Target, a ubiquitin-like domain-containing protein from Erythranthe guttata: MAAAGAQRVKEEKSEIIILNIQYNETGGQKYSFSTFTDVPLKEIFRKFCNNQDLIYGSIRFMIDGDRIRETQTPRDLKLEDGDLIDAFNDQIGGGCW

Starting binder, an 80-residue minibinder: SRADLMLKAFKKFISDDEKEVYELAKEVVFAPKDKKKIKEFNALAKAELEGKGINIDFDLTEQGGLIMSVTLDEEIIANN

Here is the predicted structure of the unmutated complex.
């Protein structure tokens, strides 16, 4: 009987993690951010865009091929220390077909 | 505490001989609403660490949470 799932304690941590953003337009330079796991990733993405003189709405952020929504937190996505987020120019609107 | 966690994360990026930078970082993380201290830290870190290939700054979110940004120039770091 494999009913052990109830014994997994989801530890709510205000733990800090280091996340890396890789922007293809800069030849793969990695930009590191330290954030708490309960902070919406939008705050990291806005800081990244400001640092790179980019328009926030012009960049798509993805992890493992999945687009990250701005209200998601590292906790929501179960991100680990050192995880990599890919940043791309969001010019897909031109490819409307 | 969150301040202790942020300071621990900060220490991963600097050497033990960067005492002035470390002490100001400590003032920032334990009083994160002090935007003047954040500006002072960011200026000091640029002056002291940029030549070593380390670019660190703090910033506040709209909710007043603290974010630390780090960029490492590995070419410069490897040549130190």
């Amino acid at each position: 009987m494999a009913a052990a799932g109830a014994q997994r304690v989801k530890e709510e941590k205000s733990e800090i993690i280091i996340l890396n953003i890789q922007y293809n337009e800069t030849g793969g330079q990695k930009y590191s951010f330290s954030t708490f796991t309960d902070v919406p990733l939008k705050e990291i993405f806005r800081k990244f865009c400001n640092n790179q003189d980019l328009i926030y709405g012009s960049i798509r952020f993805m992890i493992d091929g999945d687009r990250i929504r701005e209200t998601q937190t590292p906790r929501d996505l179960k991100l680990e220390d050192g995880d990599l987020i890919d940043a791309f120019n969001d010019q897909i609107g031109g490819g409307c077909w | 505490s969150r301040a202790d966690l942020m300071l621990k994360a900060f220490k991963k990026f600097i050497s033990d001989d960067e005492k002035e930078v470390y002490e100001l970082a400590k003032e920032v993380v334990f009083a994160p609403k002090d935007k003047k201290k954040i500006k002072e830290f960011n200026a000091l870190a640029k002056a002291e660490l940029e030549g070593k290939g380390i670019n660190i700054d703090f910033d506040l979110t709209e909710q007043g949470g603290l974010i630390m940004s780090v960029t490492l120039d590995e070419e410069i770091i490897a040549n130190n």

The site centered on an exposed target strand, Gln29 to Phe36. The binder's second strand paired with it, Met68 and Val70 making backbone hydrogen bonds to target Ser34 and Ser32. On one side, the binder's first helix laid Leu5, Met6 and Phe13 over a hydrophobic patch of Ile16, Ile18 and Phe36, while its Arg2 paired with Asp38. On the other, binder Asp57, Asp59, Thr61 and Ile67 faced a target helix bearing Glu43, Ile44 and Lys47.

All structures, and all verdicts on binding, were computed rather than measured.

## Design 1: I67H

I67H was flagged for a large predicted loss of affinity. Binder Ile67 had rested against target Glu43 and Ile44, and with histidine there the complex could not be modelled reliably. A polar ring probably suited this space less well than a branched hydrocarbon. The starting binder remained the current lead.

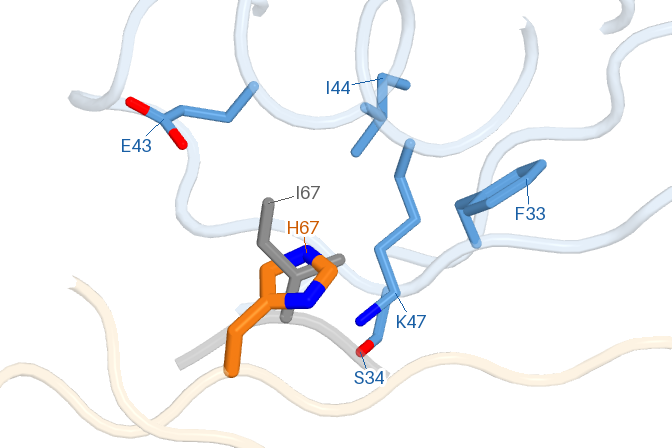
I67H near target Glu43, Ile44 and Lys47, with the old side chain gray, the new one orange and target residues blue. Dashes in these pictures mark polar contacts in a single prediction; a bond that most other predictions lack is treated as absent in the text.

## Design 2: Q63K

Per the model, Q63K moved binding upward. This binder loop residue only grazed the target, at Glu43 before and Pro40 after, although binder Leu66 gained a backbone hydrogen bond to Thr35. Lysine formed no salt bridge, so the benefit may have been indirect. This became the current lead.

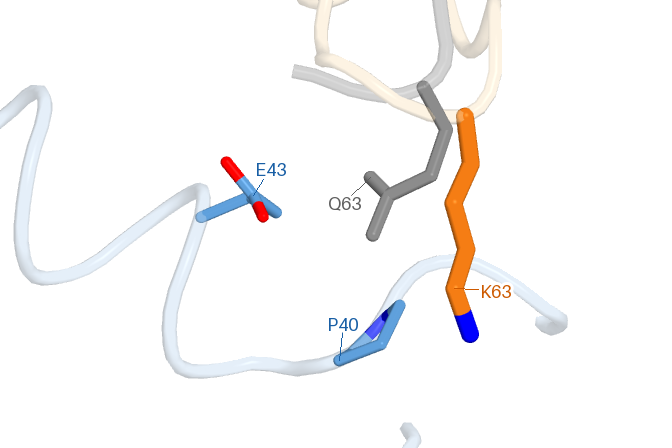
Q63K beside target Pro40 and Glu43.

## Design 3: I67M

Adding I67M was expected to make binding much weaker. Methionine kept isoleucine's contacts and also reached target Lys47, but binder Leu5 left Glu15, Met6 left Ser34, and Leu66 lost its bond to Thr35. The longer side chain may have shifted the binder, so hydrophobicity alone seemed insufficient here. It was dropped.

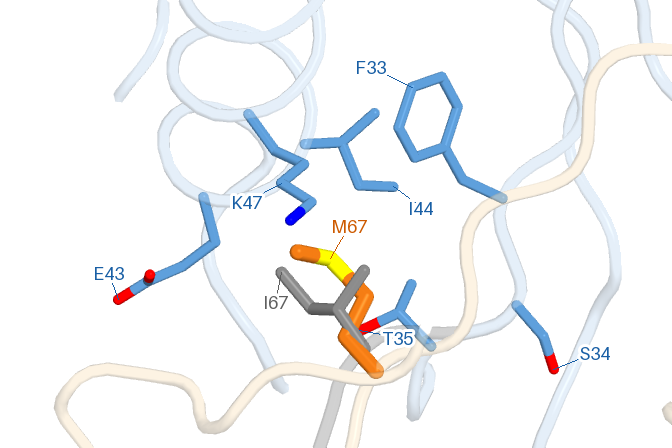
I67M among target Glu43, Ile44 and Lys47.

## Design 4: R2K and I67K

With R2K and I67K, the modelled grip was looser than the current lead's. The binder also docked differently. Its residue 2 exchanged target Glu15, Phe36 and Asp38 for Ile18 and Asp81, while Lys67 left the target helix for Ile17 and a salt bridge with Glu15. Both lysines found acidic partners, but at the expense of the original arrangement. Neither was kept.

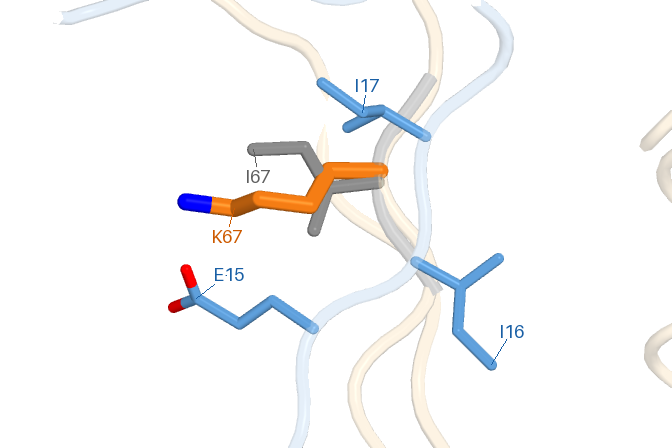
I67K near target Glu15, Ile16 and Ile17, with the old binder laid onto the new pose.

## Design 5: T61Y and K63W

For T61Y with K63W, the predicted outcome was a large loss. Tyr61, on the binder's first strand, kept threonine's contact with target Glu43 and added Val39 and a hydrogen bond to Thr35; Trp63 merely brushed Glu43. The contacts forfeited in design 3 disappeared again, suggesting that added bulk had unseated the binder. The current lead stood.

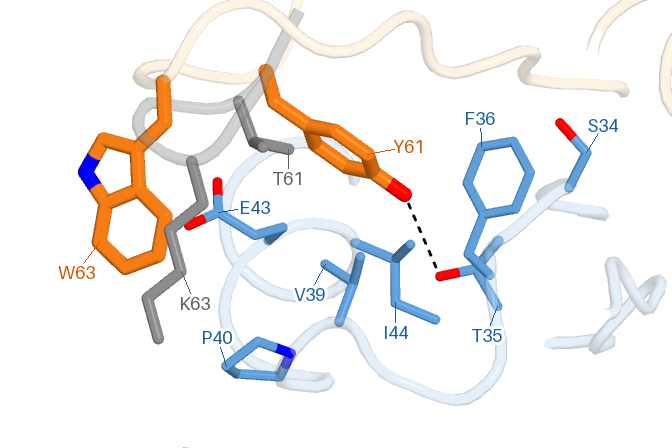
T61Y and K63W near target Thr35, Val39, Pro40 and Glu43.

## Design 6: L5Q and F13P

The computed effect of L5Q and F13P on binding was strongly unfavorable, and no trustworthy pose emerged. Binder Leu5 had covered target Glu15 and Ile16, and Phe13 had covered Ile18. Glutamine is polar and proline disrupts helices, so either could have undermined the hydrophobic face. Both were discarded.

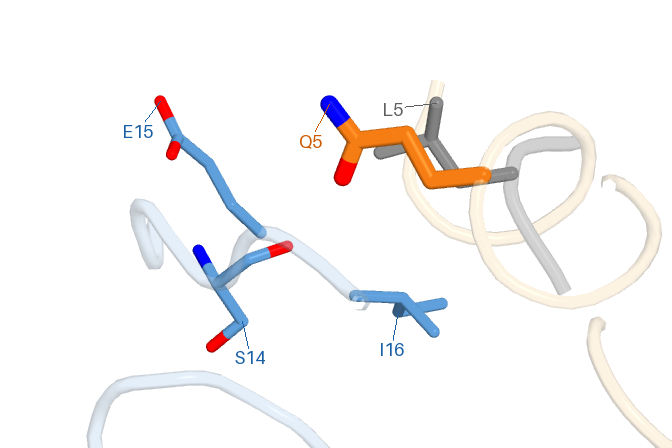
L5Q beside target Ser14, Glu15 and Ile16.

## Design 7: T61R and M68Q

T61R with M68Q drew a flag for a steep predicted drop in affinity. Binder Arg61 lay against target Val39 and Glu43 without forming a salt bridge. Gln68 preserved the strand pairing and added a hydrogen bond to Ser34. Yet the Leu5, Met6 and Leu66 contacts went as in design 5, hinting again at crowding at position 61, though neither mutation was tested alone. The current lead was unchanged.

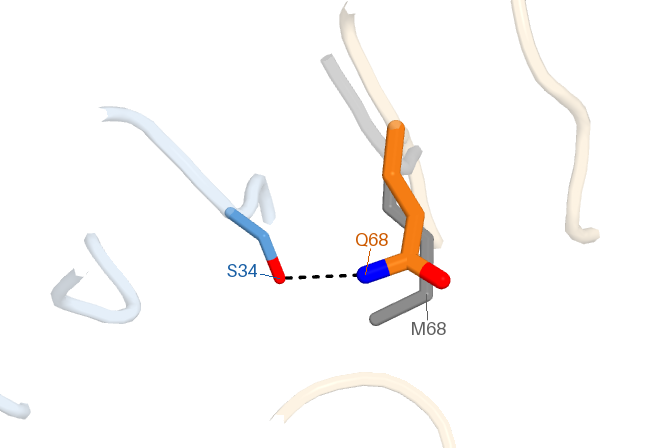
M68Q beside target Ser34.

## Design 8: F13M and T61K

After F13M and T61K, modelled binding fell far below the current lead's. With no dependable pose, the fate of binder Phe13's contact with target Ile18 and Thr61's with Glu43 was unknown. Losing the aromatic ring, lengthening residue 61, or both could have been responsible. Neither was carried forward.

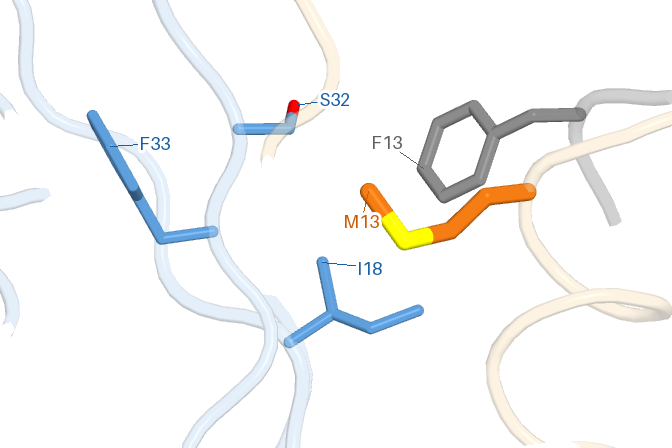
F13M near target Ile18, Ser32 and Phe33.

## Design 9: L72E and E74L

Adding L72E and E74L was expected to tighten binding. Binder residue 72 traded a backbone hydrogen bond to target Gln29 for backbone pairing with Lys30. Residue 74, previously without a steady contact, now paired with Gly28 and nestled against it and Lys30. Elsewhere, binder Phe13 gained Ser32 and Glu62 formed a salt bridge with Arg46, while Ile67 lost Ile44. The longer strand pairing plausibly explained the gain, and this became the current lead.

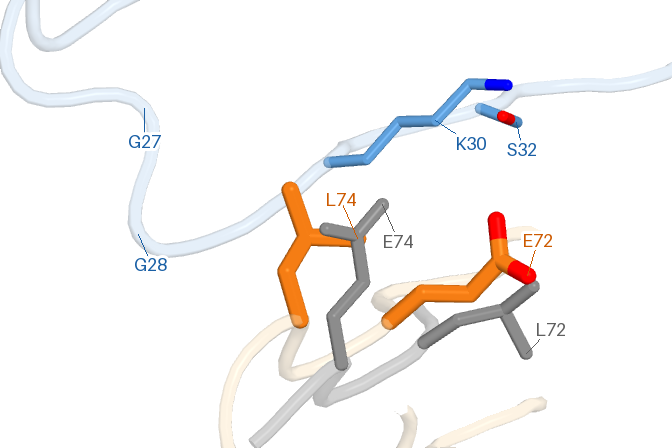
L72E and E74L along target Gly28, Lys30 and Ser32.

## Design 10: E72H and D73R

Once E72H and D73R were made, the predicted grip was far looser. Binder His72 hydrogen-bonded to target Ser32 instead of pairing with Lys30, and Arg73 lost aspartate's faint contact with Gly28 and Gln29. Binder Thr71 also left Gln29. Removing acids and adding a base near Lys30 may have frayed this end of the sheet. Both were set aside.

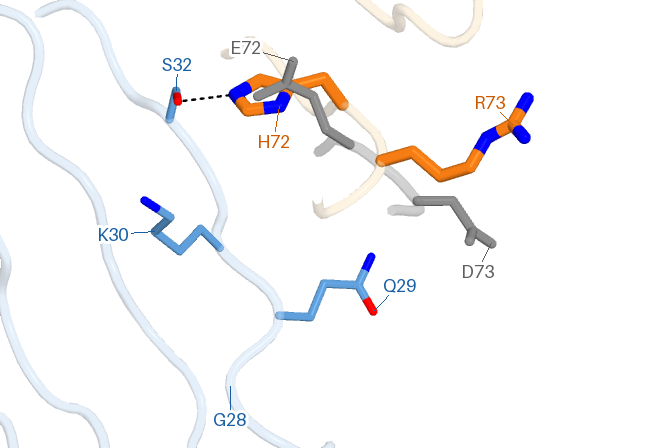
E72H and D73R near target Gly28, Gln29, Lys30 and Ser32.

## Design 11: D57Q and L74E

For D57Q with L74E, the computed binding outcome was a wash. Binder Gln57 gave up the salt bridge to target Lys47, only skimming it and Asn51. Glu74 kept leucine's contacts with Gly28 and Lys30, suggesting that, with Glu72 present, position 74 need not be hydrophobic. The current lead was retained.

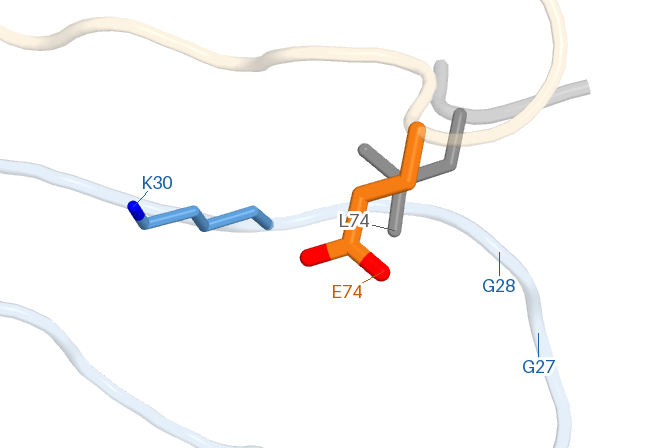
L74E beside target Gly27, Gly28 and Lys30.

## Design 12: L74S

The predicted effect of L74S on binding was unfavorable. Serine kept the backbone pairing with target Gly28 and added a hydrogen bond to that backbone, but no longer rested against Gly28 or Lys30. Since leucine and glutamate both had, side-chain reach seemed more valuable than the extra bond. Leu74 stayed.

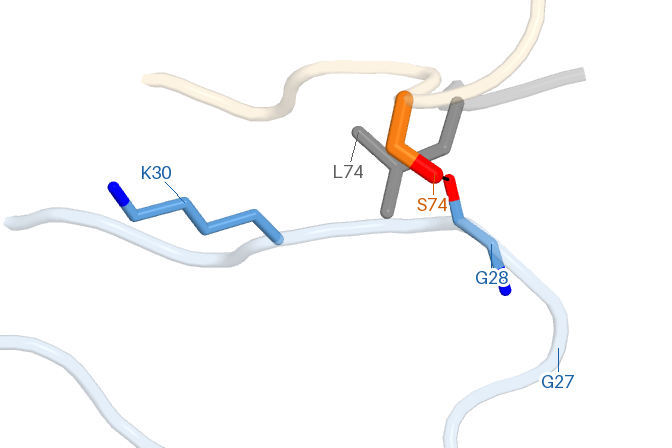
L74S beside target Gly27, Gly28 and Lys30.

## Design 13: D57E and L60P

D57E with L60P was flagged for a predicted affinity gain. Binder Glu57 kept the salt bridge to target Lys47 and, being longer, also lay against it. Neither leucine nor proline at 60 touched the target steadily. Binder Glu62 switched from Arg46 to Lys42, Leu5 gained Phe36, and Leu66 lost its bond to Thr35. Better reach or a reshaped backbone could have helped; both mutations entered the current lead.

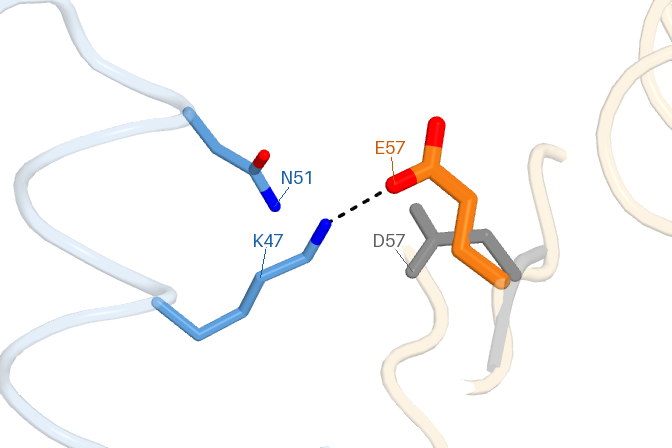
D57E near target Lys47 and Asn51.

## Design 14: E57Q and L74A

In the model, E57Q with L74A sent binding sharply downward. Binder Gln57 lost target Lys47 and only flanked Asn51, Ser69 also left Lys47, and Ala74 lost its hold on Gly28 and Lys30. Gln57 had been tolerated in design 11, so alanine, or weakening both ends together, seemed the likelier cause. Neither was adopted.

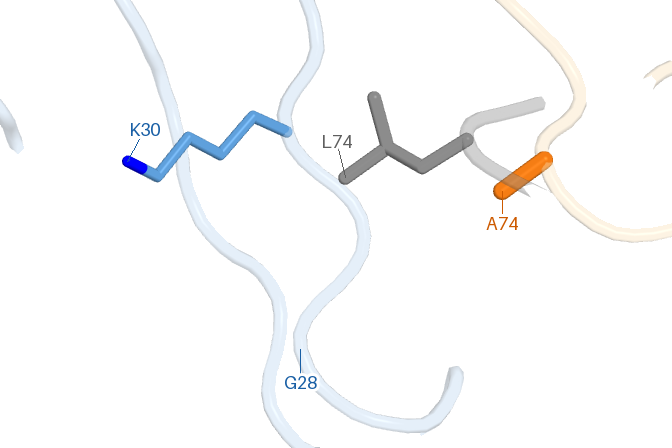
L74A near target Gly28 and Lys30.

## Design 15: I67T and L74A

Adding I67T and L74A was expected to weaken binding. Binder Thr67 lost isoleucine's contact with target Glu43 and sat loosely near Ser34, Thr35 and Ile44. Ala74 kept the backbone bond to Gly28 but none of leucine's packing. Both smaller side chains probably left gaps, and the current lead held.

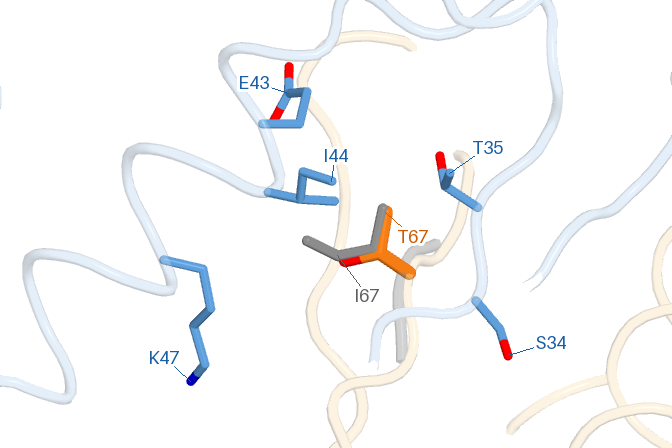
I67T among target Ser34, Thr35, Glu43 and Ile44.

## Design 16: E57D and V70L

With E57D and V70L, the modelled grip slackened greatly. Binder Asp57 kept only the salt bridge to target Lys47. Leu70 stayed paired with Ser32 and now pressed against it, but Leu74 came away from Gly28 and Lys30. Because earlier leads had carried Asp57, suspicion fell on Leu70, which is bulkier and less strand-favoring than valine. Both were dropped.

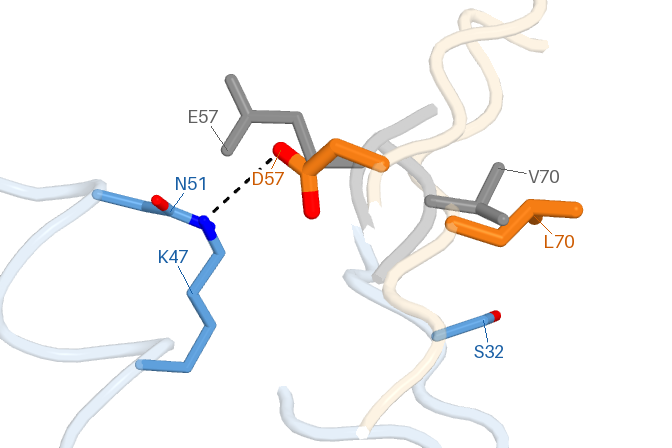
V70L and E57D with target Ser32, Lys47 and Asn51.

## Design 17: K8E and E72K

For K8E with E72K, the predicted outcome was a heavy loss. Residue 8, in the binder's first helix, had no steady target contact in either form. Lys72 lost the backbone pairing with target Lys30, and Leu74 lost Lys30 and its bond to Gly28. Repulsion between the lysines was a plausible cause, though not isolated. The current lead was kept.

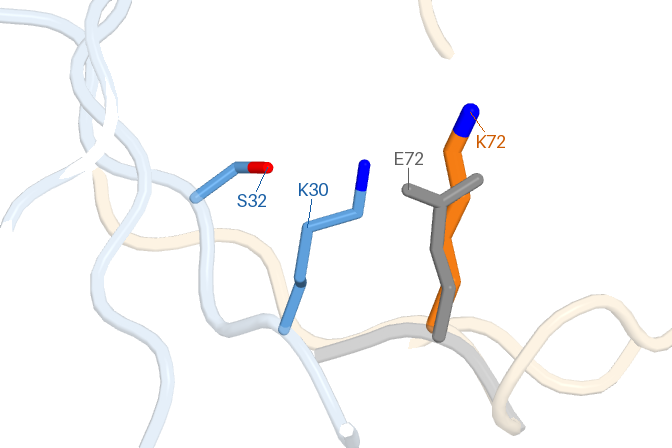
E72K near target Lys30 and Ser32.

## What the predictions favor

The best was design 13, carrying D57E, L60P, Q63K, L72E and E74L. It had a confidently modelled interface and was predicted to bind far better than the start.

Final binder: SRADLMLKAFKKFISDDEKEVYELAKEVVFAPKDKKKIKEFNALAKAELEGKGINIEFDPTEKGGLIMSVTEDLEIIANN

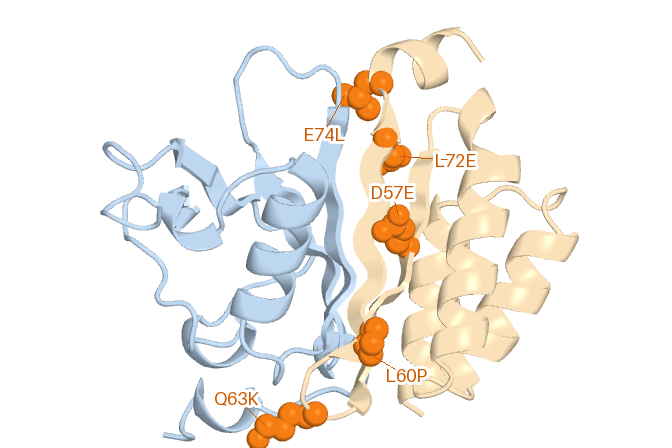
The final complex, with the target pale blue, the binder pale orange and side chains differing from the start as orange spheres.

The predictions favor a binder strand paired along target Ser34, Ser32, Lys30 and Gly28 through binder positions 68, 70, 72 and 74. They favor valine at 70, glutamate at 72, and a side chain at 74 long enough to lie against Lys30, such as leucine or glutamate.

Toward the target helix, they favor isoleucine at 67, a compact threonine at 61, and acids at 57, 59 and 62 facing Lys47 and Lys42. On the opposite flank, they favor keeping Leu5, Met6 and Phe13 over the target's hydrophobic patch, with Arg2 reaching Glu15 and Asp38.

They argue against replacing Ile67, enlarging 61 or 70, shortening 74, placing positive charge near target Lys30, and disturbing the first helix's hydrophobic face. Only the warnings about 67 and 74 rest on single mutations; the others are inferred from pairs. New local contacts often came with weaker predicted binding when established ones were lost elsewhere.